Researcher: The target is a fibronectin type III domain-containing protein from Streptomyces.

Target sequence: MVSGVRSIAPPQHVAASTTDTDVVLSWREPSGTGTTDPVVRRSPATADGSRDRQTVTCGDRTTSADASGDTVDRCVDATGRHGTASVHAIQRRDGSGRLSLPSAEVTATRPATRRRRRP

Starting minibinder: MAKIKIWGHDKENKEVEAELYVDGNAALFQYFVNKKTKEGEVAVAVEDPEFKKEAEKYIPEFLKLVKKALKKQ

Here is the predicted structure of the unmutated complex.
Amino acid sequence: MVSGVRSIAPPQHVAASTTDTDVVLSWREPSGTGTTDPVVRRSPATADGSRDRQTVTCGDRTTSADASGDTVDRCVDATGRHGTASVHAIQRRDGSGRLSLPSAEVTATRPATRRRRRP
Amino acid sequence: MAKIKIWGHDKENKEVEAELYVDGNAALFQYFVNKKTKEGEVAVAVEDPEFKKEAEKYIPEFLKLVKKALKKQ
Repeated sequence: MVSGVRSIAPPQHVAASTTDTDVVLSWREPSGTGTTDPVVRRSPATADGSRDRQTVTCGDRTTSADASGDTVDRCVDATGRHGTASVHAIQRRDGSGRLSLPSAEVTATRPATRRRRRP
Repeated sequence: MAKIKIWGHDKENKEVEAELYVDGNAALFQYFVNKKTKEGEVAVAVEDPEFKKEAEKYIPEFLKLVKKALKKQ
């Protein structure tokens, strides 16, 4: 007998970009899933096998729809060290607290701080 | 030799996550307090559904790691 137990699907198409000061993550929600909350994790880019994963509280968190009607989520990570590369992965958590597998990892560098003396 | 590794833990919320890799197959083990039932639960997430039965054989080993991670209560 084959059991068709369905796992919570992880976020899809994770991407990173930056503002002048922060890392911005975006991802897509899989179709046909119930309400979930994202769990955003950050770790140092240079630590292999490290367990220094931190949960990020998003500074600006939005959800929108693209032209196809797919849900696009966005998180501003304003908590990483400036000038430092980090690896991010995102999981989904359902209403009971079950977690998905992590998404694909993305690497981003939080921009270095600017000096005030500029024109 | 065990290939299951702690991915993260949270003693305050009694949550432990561990990853397993076997022959390119990945699983995430999670111990957590279910928000609806209020009871401790083990969940296993796999990418390939056919890997789930194999991954579930590691639950006893995962539970030993959970005990160690949450021991200082």

Modeller: All structures here are predicted, and the outcomes are computed from them rather than measured.

Researcher: The first trial puts Glu41Phe and Ala45Lys into the binder's fourth strand. How does it fare?

Modeller: It ranks far lower, so the starting design remains the parent sequence. In the parent, Glu41 forms a salt bridge with target Arg98, and Ala45 rests against target Leu101. Phenylalanine cannot pair with that charge, and lysine brings a long, charged side chain to a small nonpolar contact. Either could be responsible, but the variant has no reliable predicted pose to inspect.

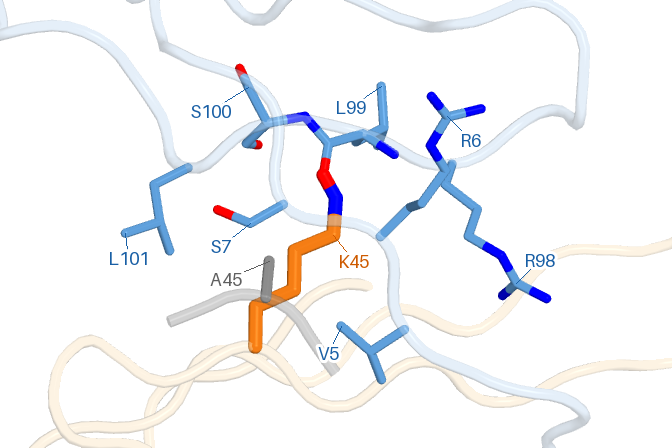
Ala45Lys near target Val5 to Ser7 and Arg98 to Leu101, with the old side chain gray, the new one orange and target residues blue. These views use one predicted model apiece and draw its polar contacts as dashes; the discussion ignores those that don't recur across predictions.

Researcher: What about Glu19Tyr in the second strand with Asn34Val in the third?

Modeller: Predicted affinity falls sharply. The parent's Glu19 pairs with target Arg51, while Asn34 lies against target Ser96. The mutations remove a complementary charge and a polar amide, but with the variant's placement uncertain, I cannot say which matters more.

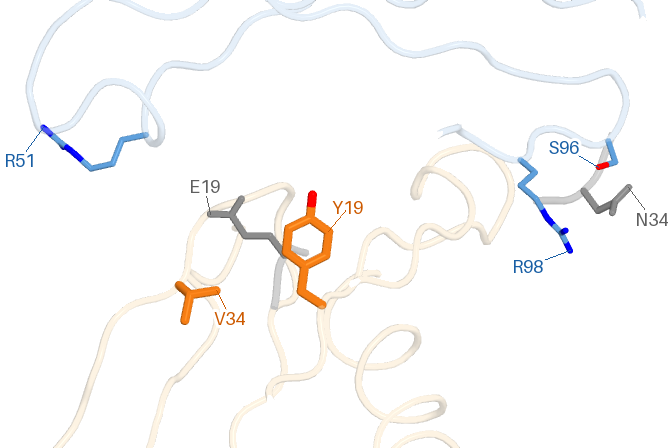
Glu19Tyr and Asn34Val with target Arg51, Ser96 and Arg98.

Researcher: And Phe32Leu alone, in the third strand?

Modeller: It ranks much worse. The phenylalanine ring covers target Gly97 and Arg98, and with leucine no convincing complex emerges. A flat ring can lie closely over glycine's exposed backbone and arginine's long side chain, and this parent appears to depend on that coverage.

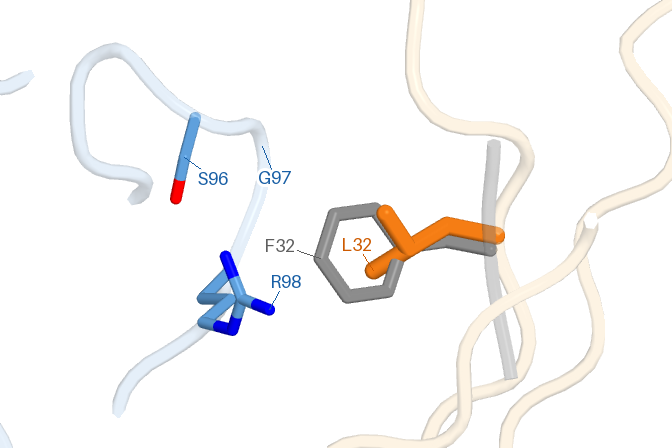
Phe32Leu beside target Ser96, Gly97 and Arg98.

Researcher: How does Gln30Tyr in that strand do, together with Lys36Phe in the following loop?

Modeller: The pair is expected to reduce affinity greatly. Gln30 hydrogen bonds to the backbone of target Gly97 and Leu99 and fits against Arg98 and Leu99, whereas Lys36 only grazes target Gly95 and Ser96. Losing the glutamine's bonds seems the likelier cause, though the mutations come together and the new pose is unreliable.

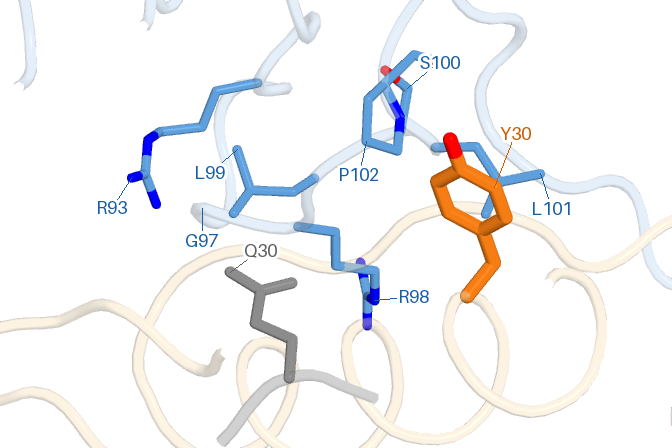
Gln30Tyr, laid onto the earlier design's pose, with target Arg93 and Gly97 to Pro102.

Researcher: What do the loop mutations Lys35Pro and Val46Ile do?

Modeller: The variant ranks higher and becomes the parent sequence. Val46 only brushes target Ser7 and Leu101, but the larger isoleucine packs against target Val5 and makes a backbone hydrogen bond with Ser7. Nearby, binder Glu41 gains a hydrogen bond to target Ser3, and binder Val42 pairs backbones with target Met1.

Pro35 still touches target Ser96, although the backbone hydrogen bond there is lost, as is binder Asn34's contact. A better hold on the target's N-terminal stretch plausibly outweighs those losses, but neither mutation can be credited alone.

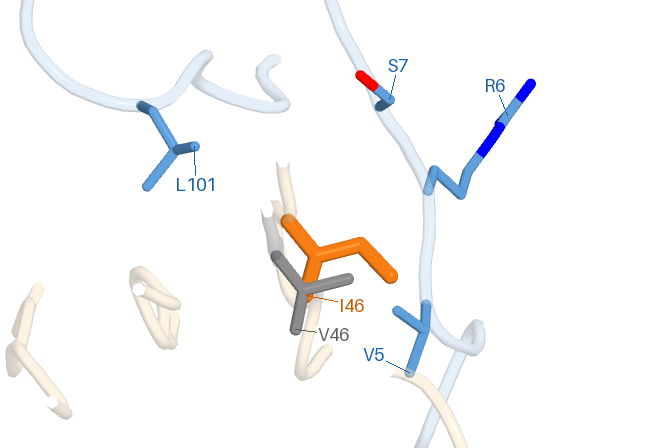
Val46Ile with target Val5, Arg6, Ser7 and Leu101.

Researcher: What happens with Val44Ala in the fourth strand and Leu63Arg in the helix?

Modeller: Predicted affinity falls. Alanine keeps valine's backbone bonds to target Gly4 and Arg6 and its contact with Val5. Leu63 has no consistent target contact, and arginine merely skims target Met1. The losses lie elsewhere: binder Val42 lets go of target Met1 and Val2, and binder Glu17 loses its bond to target Gln91. Removing hydrophobic bulk may loosen the support beneath these strands.

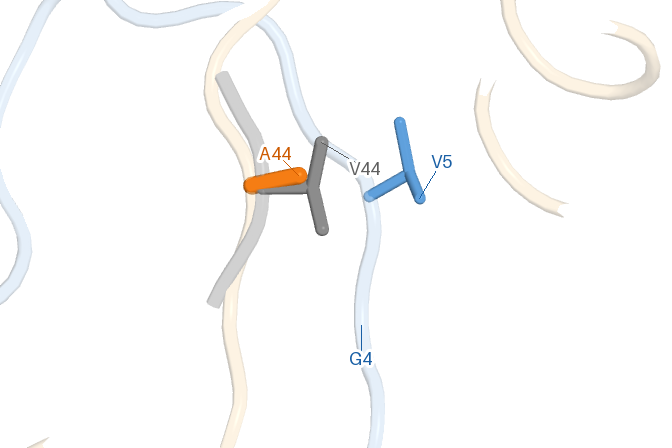
Val44Ala beside target Gly4 and Val5.

Researcher: How about Val22Ser, in the second strand?

Modeller: That ranks worse. Neither side chain has a steady contact with the target, so the interface does not explain it. Valine suits strands better than serine does, which suggests a cost to the binder's own fold.

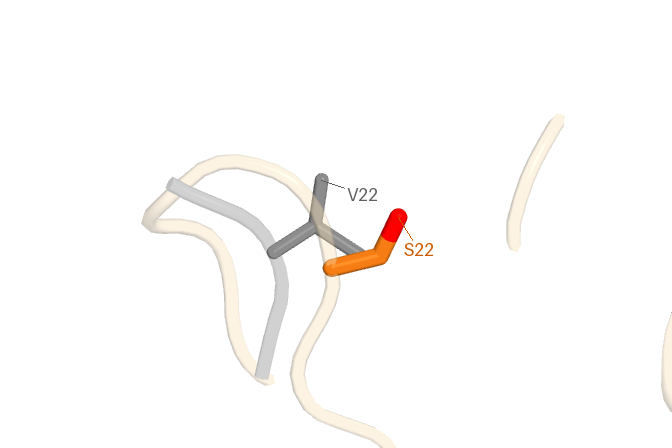
Val22Ser, with no target residue close enough to be drawn.

Researcher: What does Gly8Gln do in the first strand?

Modeller: It is expected to enhance affinity, and it joins the parent sequence. Glycine makes no lasting contact, while glutamine reaches target Arg41 and Arg53. A long, neutral, polar side chain probably fits here because it adds packing without repelling the arginines.

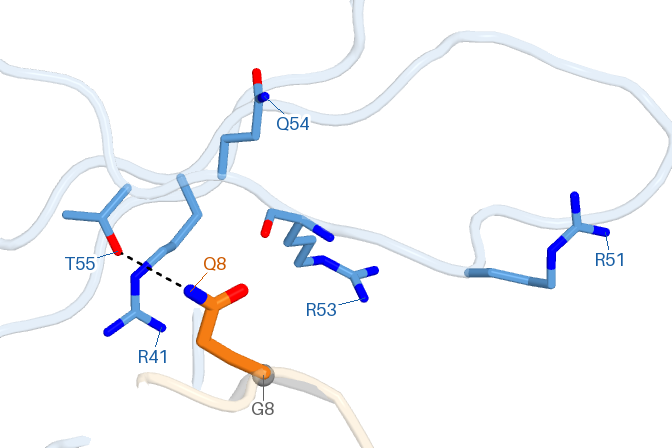
Gly8Gln with target Arg41, Arg51, Arg53, Gln54 and Thr55.

Researcher: Phe32Leu appears again, now with Glu47Leu in the loop after the fourth strand. What is the result?

Modeller: The ranking is about the same, and the parent sequence stays. Leu32 keeps target Gly97 but loses Arg98. Where Glu47 hardly reaches the target, Leu47 lies against target Pro10 and Leu101 and makes a backbone hydrogen bond with Ser7. Binder Ala26 also meets target Leu101, while binder Glu41 loses its packing against target Ser3.

Since Phe32Leu alone fares so badly in the starting design, either Leu47 compensates or the improved parent depends less on the ring.

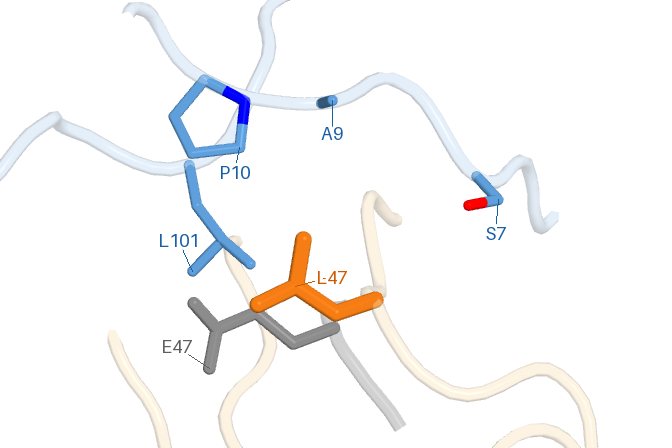
Glu47Leu with target Ser7, Ala9, Pro10 and Leu101.

Researcher: And Trp7Phe in the first strand, combined with Ile46Asn?

Modeller: This trial ranks far lower. Trp7 spans target Arg41, Arg53, Gln91 and Pro102, with a backbone hydrogen bond to Arg53, and the smaller ring retains only the Arg53 packing. Asn46 keeps the bond to target Ser7 but loses the Val5 contact and the backbone pairing with Arg6. Binder Glu41 and Val42 also lose contacts with target Ser3 and Val2, respectively. Two separate patches suffer, so both mutations may contribute.

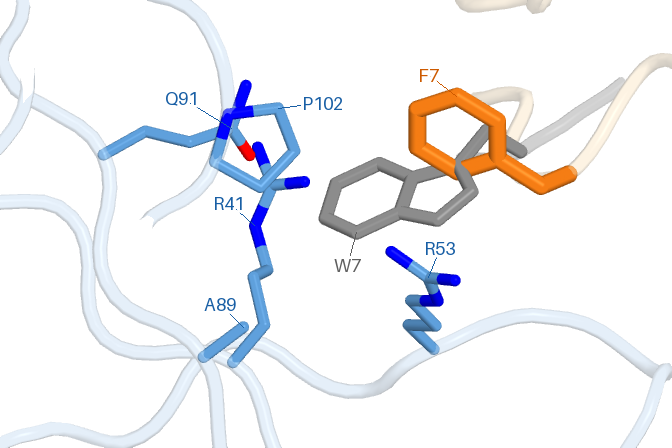
Trp7Phe among target Arg41, Arg53, Ala89, Gln91 and Pro102.

Researcher: What comes of Glu50Ser and Lys52Glu, both in the helix?

Modeller: Predicted affinity rises, and both pass into the parent sequence. Position 50 has no steady target contact before or after, and position 52 touches target Val5 either way. Binder Glu41 gains packing against target Met1, and binder Glu47 gains a backbone hydrogen bond with target Ser7. The effect may be indirect, seating the target's N-terminal stretch better, but the mutated residues' own contacts do not explain it.

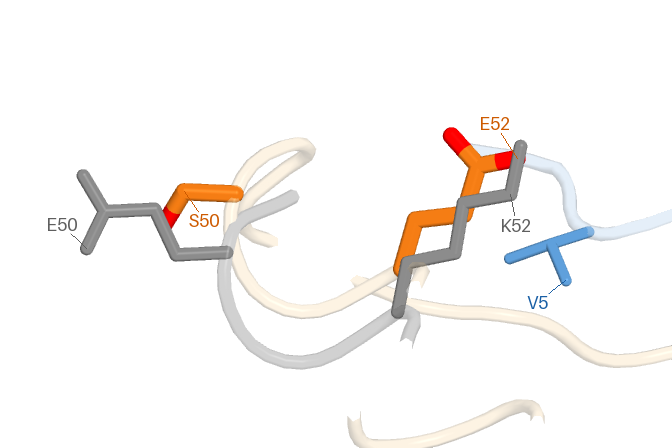
Lys52Glu and Glu50Ser with target Val5.

Researcher: How does Gln30Tyr fare when paired with Ala45Tyr?

Modeller: It ranks far worse, with no dependable pose. Gln30 bonds to the backbone of target Gly97 and Leu99, and in this parent Ala45 sits against target Ser100. Two bulky rings may crowd that target loop, besides removing the glutamine's amide.

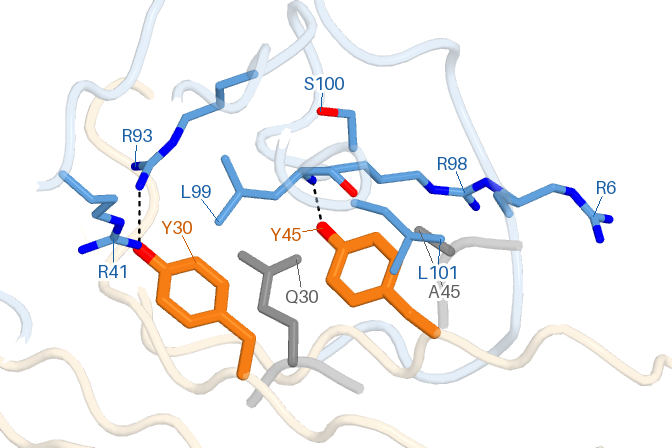
Ala45Tyr and Gln30Tyr with target Arg6, Arg41, Arg93 and Arg98 to Leu101.

Researcher: What about Glu17Thr, in the second strand?

Modeller: Predicted affinity is essentially unchanged, and the mutation is not kept. Glu17 has a salt bridge to target Arg41, a hydrogen bond to Gln91 and packing against Leu99, while threonine only grazes Leu99. Those contacts apparently add little net benefit, perhaps because water competes for them, or because threonine's preference for strands offsets their loss.

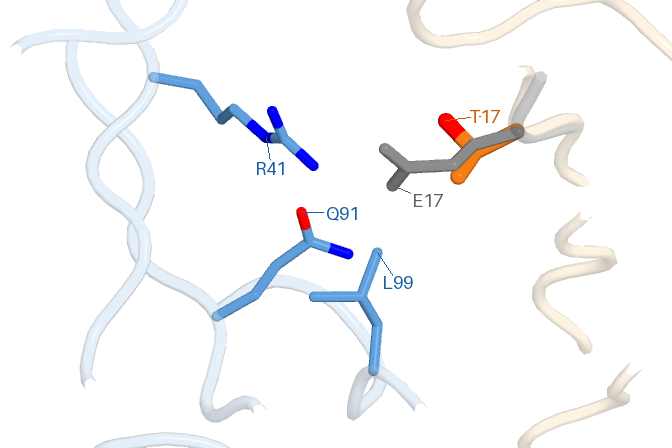
Glu17Thr with target Arg41, Gln91 and Leu99.

Researcher: And Ile6Leu, in the first strand?

Modeller: It ranks level with the parent sequence, which is retained. Neither residue engages the target steadily, and the binder seems to tolerate this exchange of similar hydrophobic side chains.

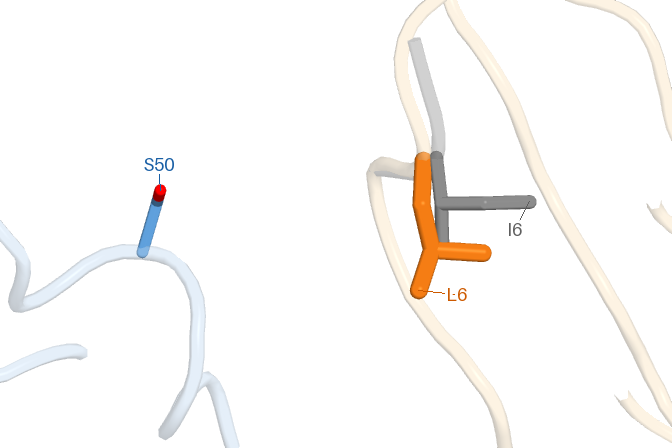
Ile6Leu with target Ser50.

Researcher: What follows from Lys5Glu in the first strand and Gly40Phe in the fourth?

Modeller: The ranking hardly moves, so neither is carried forward. Position 5 loses a faint touch on target Ser50, and position 40 only skims target Met1, even with a ring. Binder Asn34 regains target Ser96 while binder Glu41 loses target Met1, which may be an even trade.

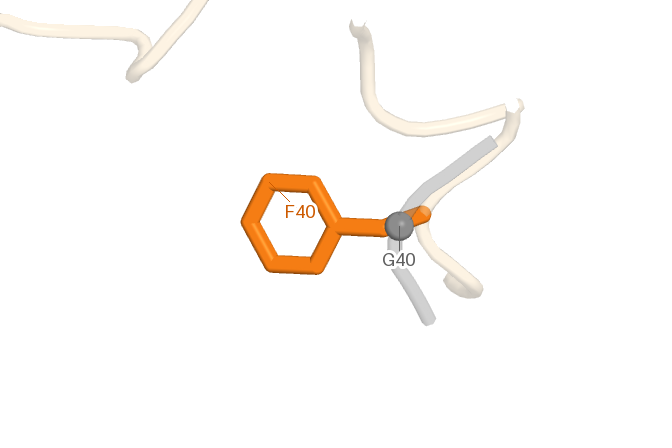
Gly40Phe, with no target residue near enough to be drawn.

Researcher: How do Leu28Tyr and Gln30Asp do in the third strand?

Modeller: Predicted affinity falls steeply, and the binder cannot be placed with confidence. Leu28 makes a hydrophobic contact with target Leu101, where tyrosine may be too large. Aspartate is shorter than Gln30 and lacks its hydrogen bond donor, so it probably cannot reproduce the bonds to target Gly97 and Leu99. Either change could account for the drop.

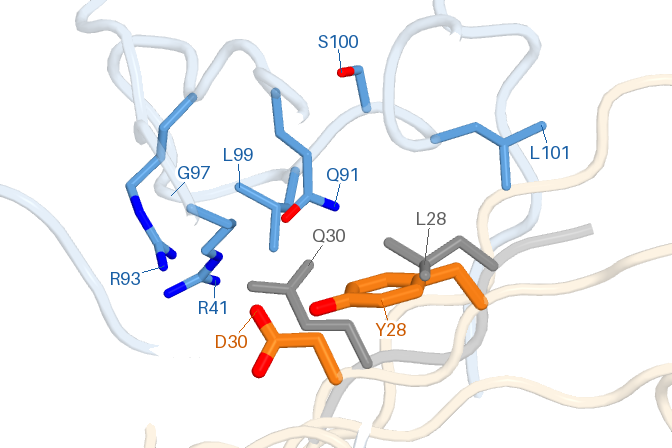
Leu28Tyr and Gln30Asp with target residues including Gly97, Leu99, Ser100 and Leu101.

Researcher: What about Glu15Asp in the second strand with Ile46Leu?

Modeller: The pair ranks much lower. Asp15 keeps the salt bridge to target Arg93. Leu46 still touches target Val5, but its backbone now bonds to Val5 in place of Arg6 and Ser7. Farther off, binder Trp7 loses its bond to target Arg53 and its contact with Pro102, and binder Gln8 loses target Arg41, although binder Glu19 gains a salt bridge to target Arg53. These conservative mutations together appear to shift how the binder sits.

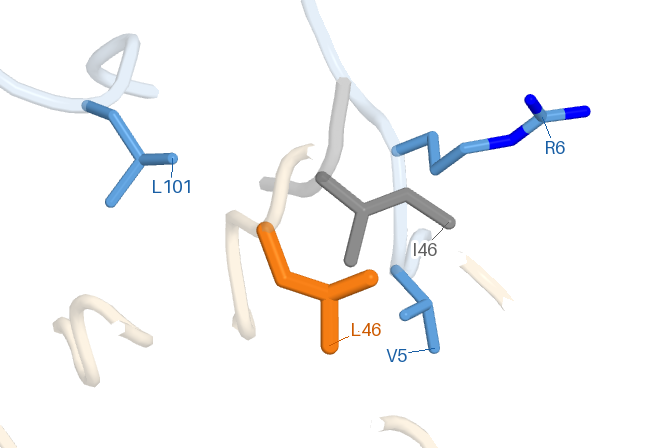
Ile46Leu with target Val5, Arg6 and Leu101.

Researcher: Which design is best overall?

Modeller: The one carrying Gly8Gln, Lys35Pro, Val46Ile, Glu50Ser and Lys52Glu. It ranks far higher than the start, and its interface is predicted with confidence.

Final sequence: MAKIKIWQHDKENKEVEAELYVDGNAALFQYFVNPKTKEGEVAVAIEDPSFEKEAEKYIPEFLKLVKKALKKQ

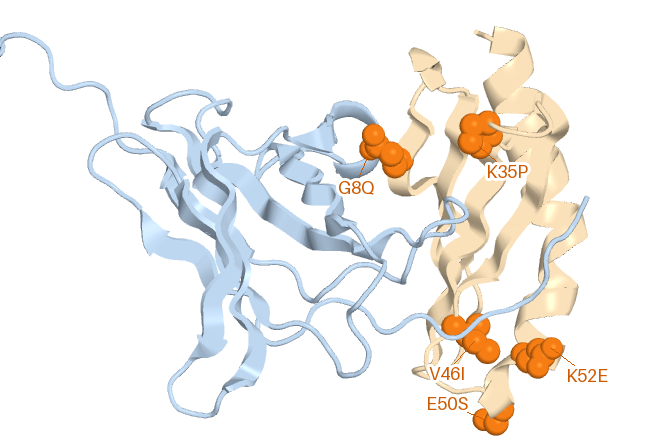
The whole final complex, with the target pale blue, the binder pale orange and side chains that differ from the start as orange spheres.

Researcher: What does this target want from a binder?

Modeller: The predictions favor backbone pairing along target Met1 to Ser7, through binder Val42, Val44 and Ile46, with branched hydrophobic side chains against target Val2 and Val5. Around target Arg41 and Arg53, they favor glutamine at binder position 8 and, apparently, tryptophan's broad ring at 7.

Against the target loop from Gly97 to Leu101, the preferred binder offers a hydrophobic Leu28, a hydrogen-bonding Gln30, an aromatic Phe32 and a small Ala45. Its Glu15 and Glu41 complement target Arg93 and Arg98, whereas the salt bridge from Glu17 is dispensable.

The predictions argue against replacing binder Gln30 or Ile46, enlarging Ala45, or stripping hydrophobic side chains even away from the interface, as with Val22Ser. Most of these cautions come from paired mutations, so they point to sensitive regions more firmly than to single residues.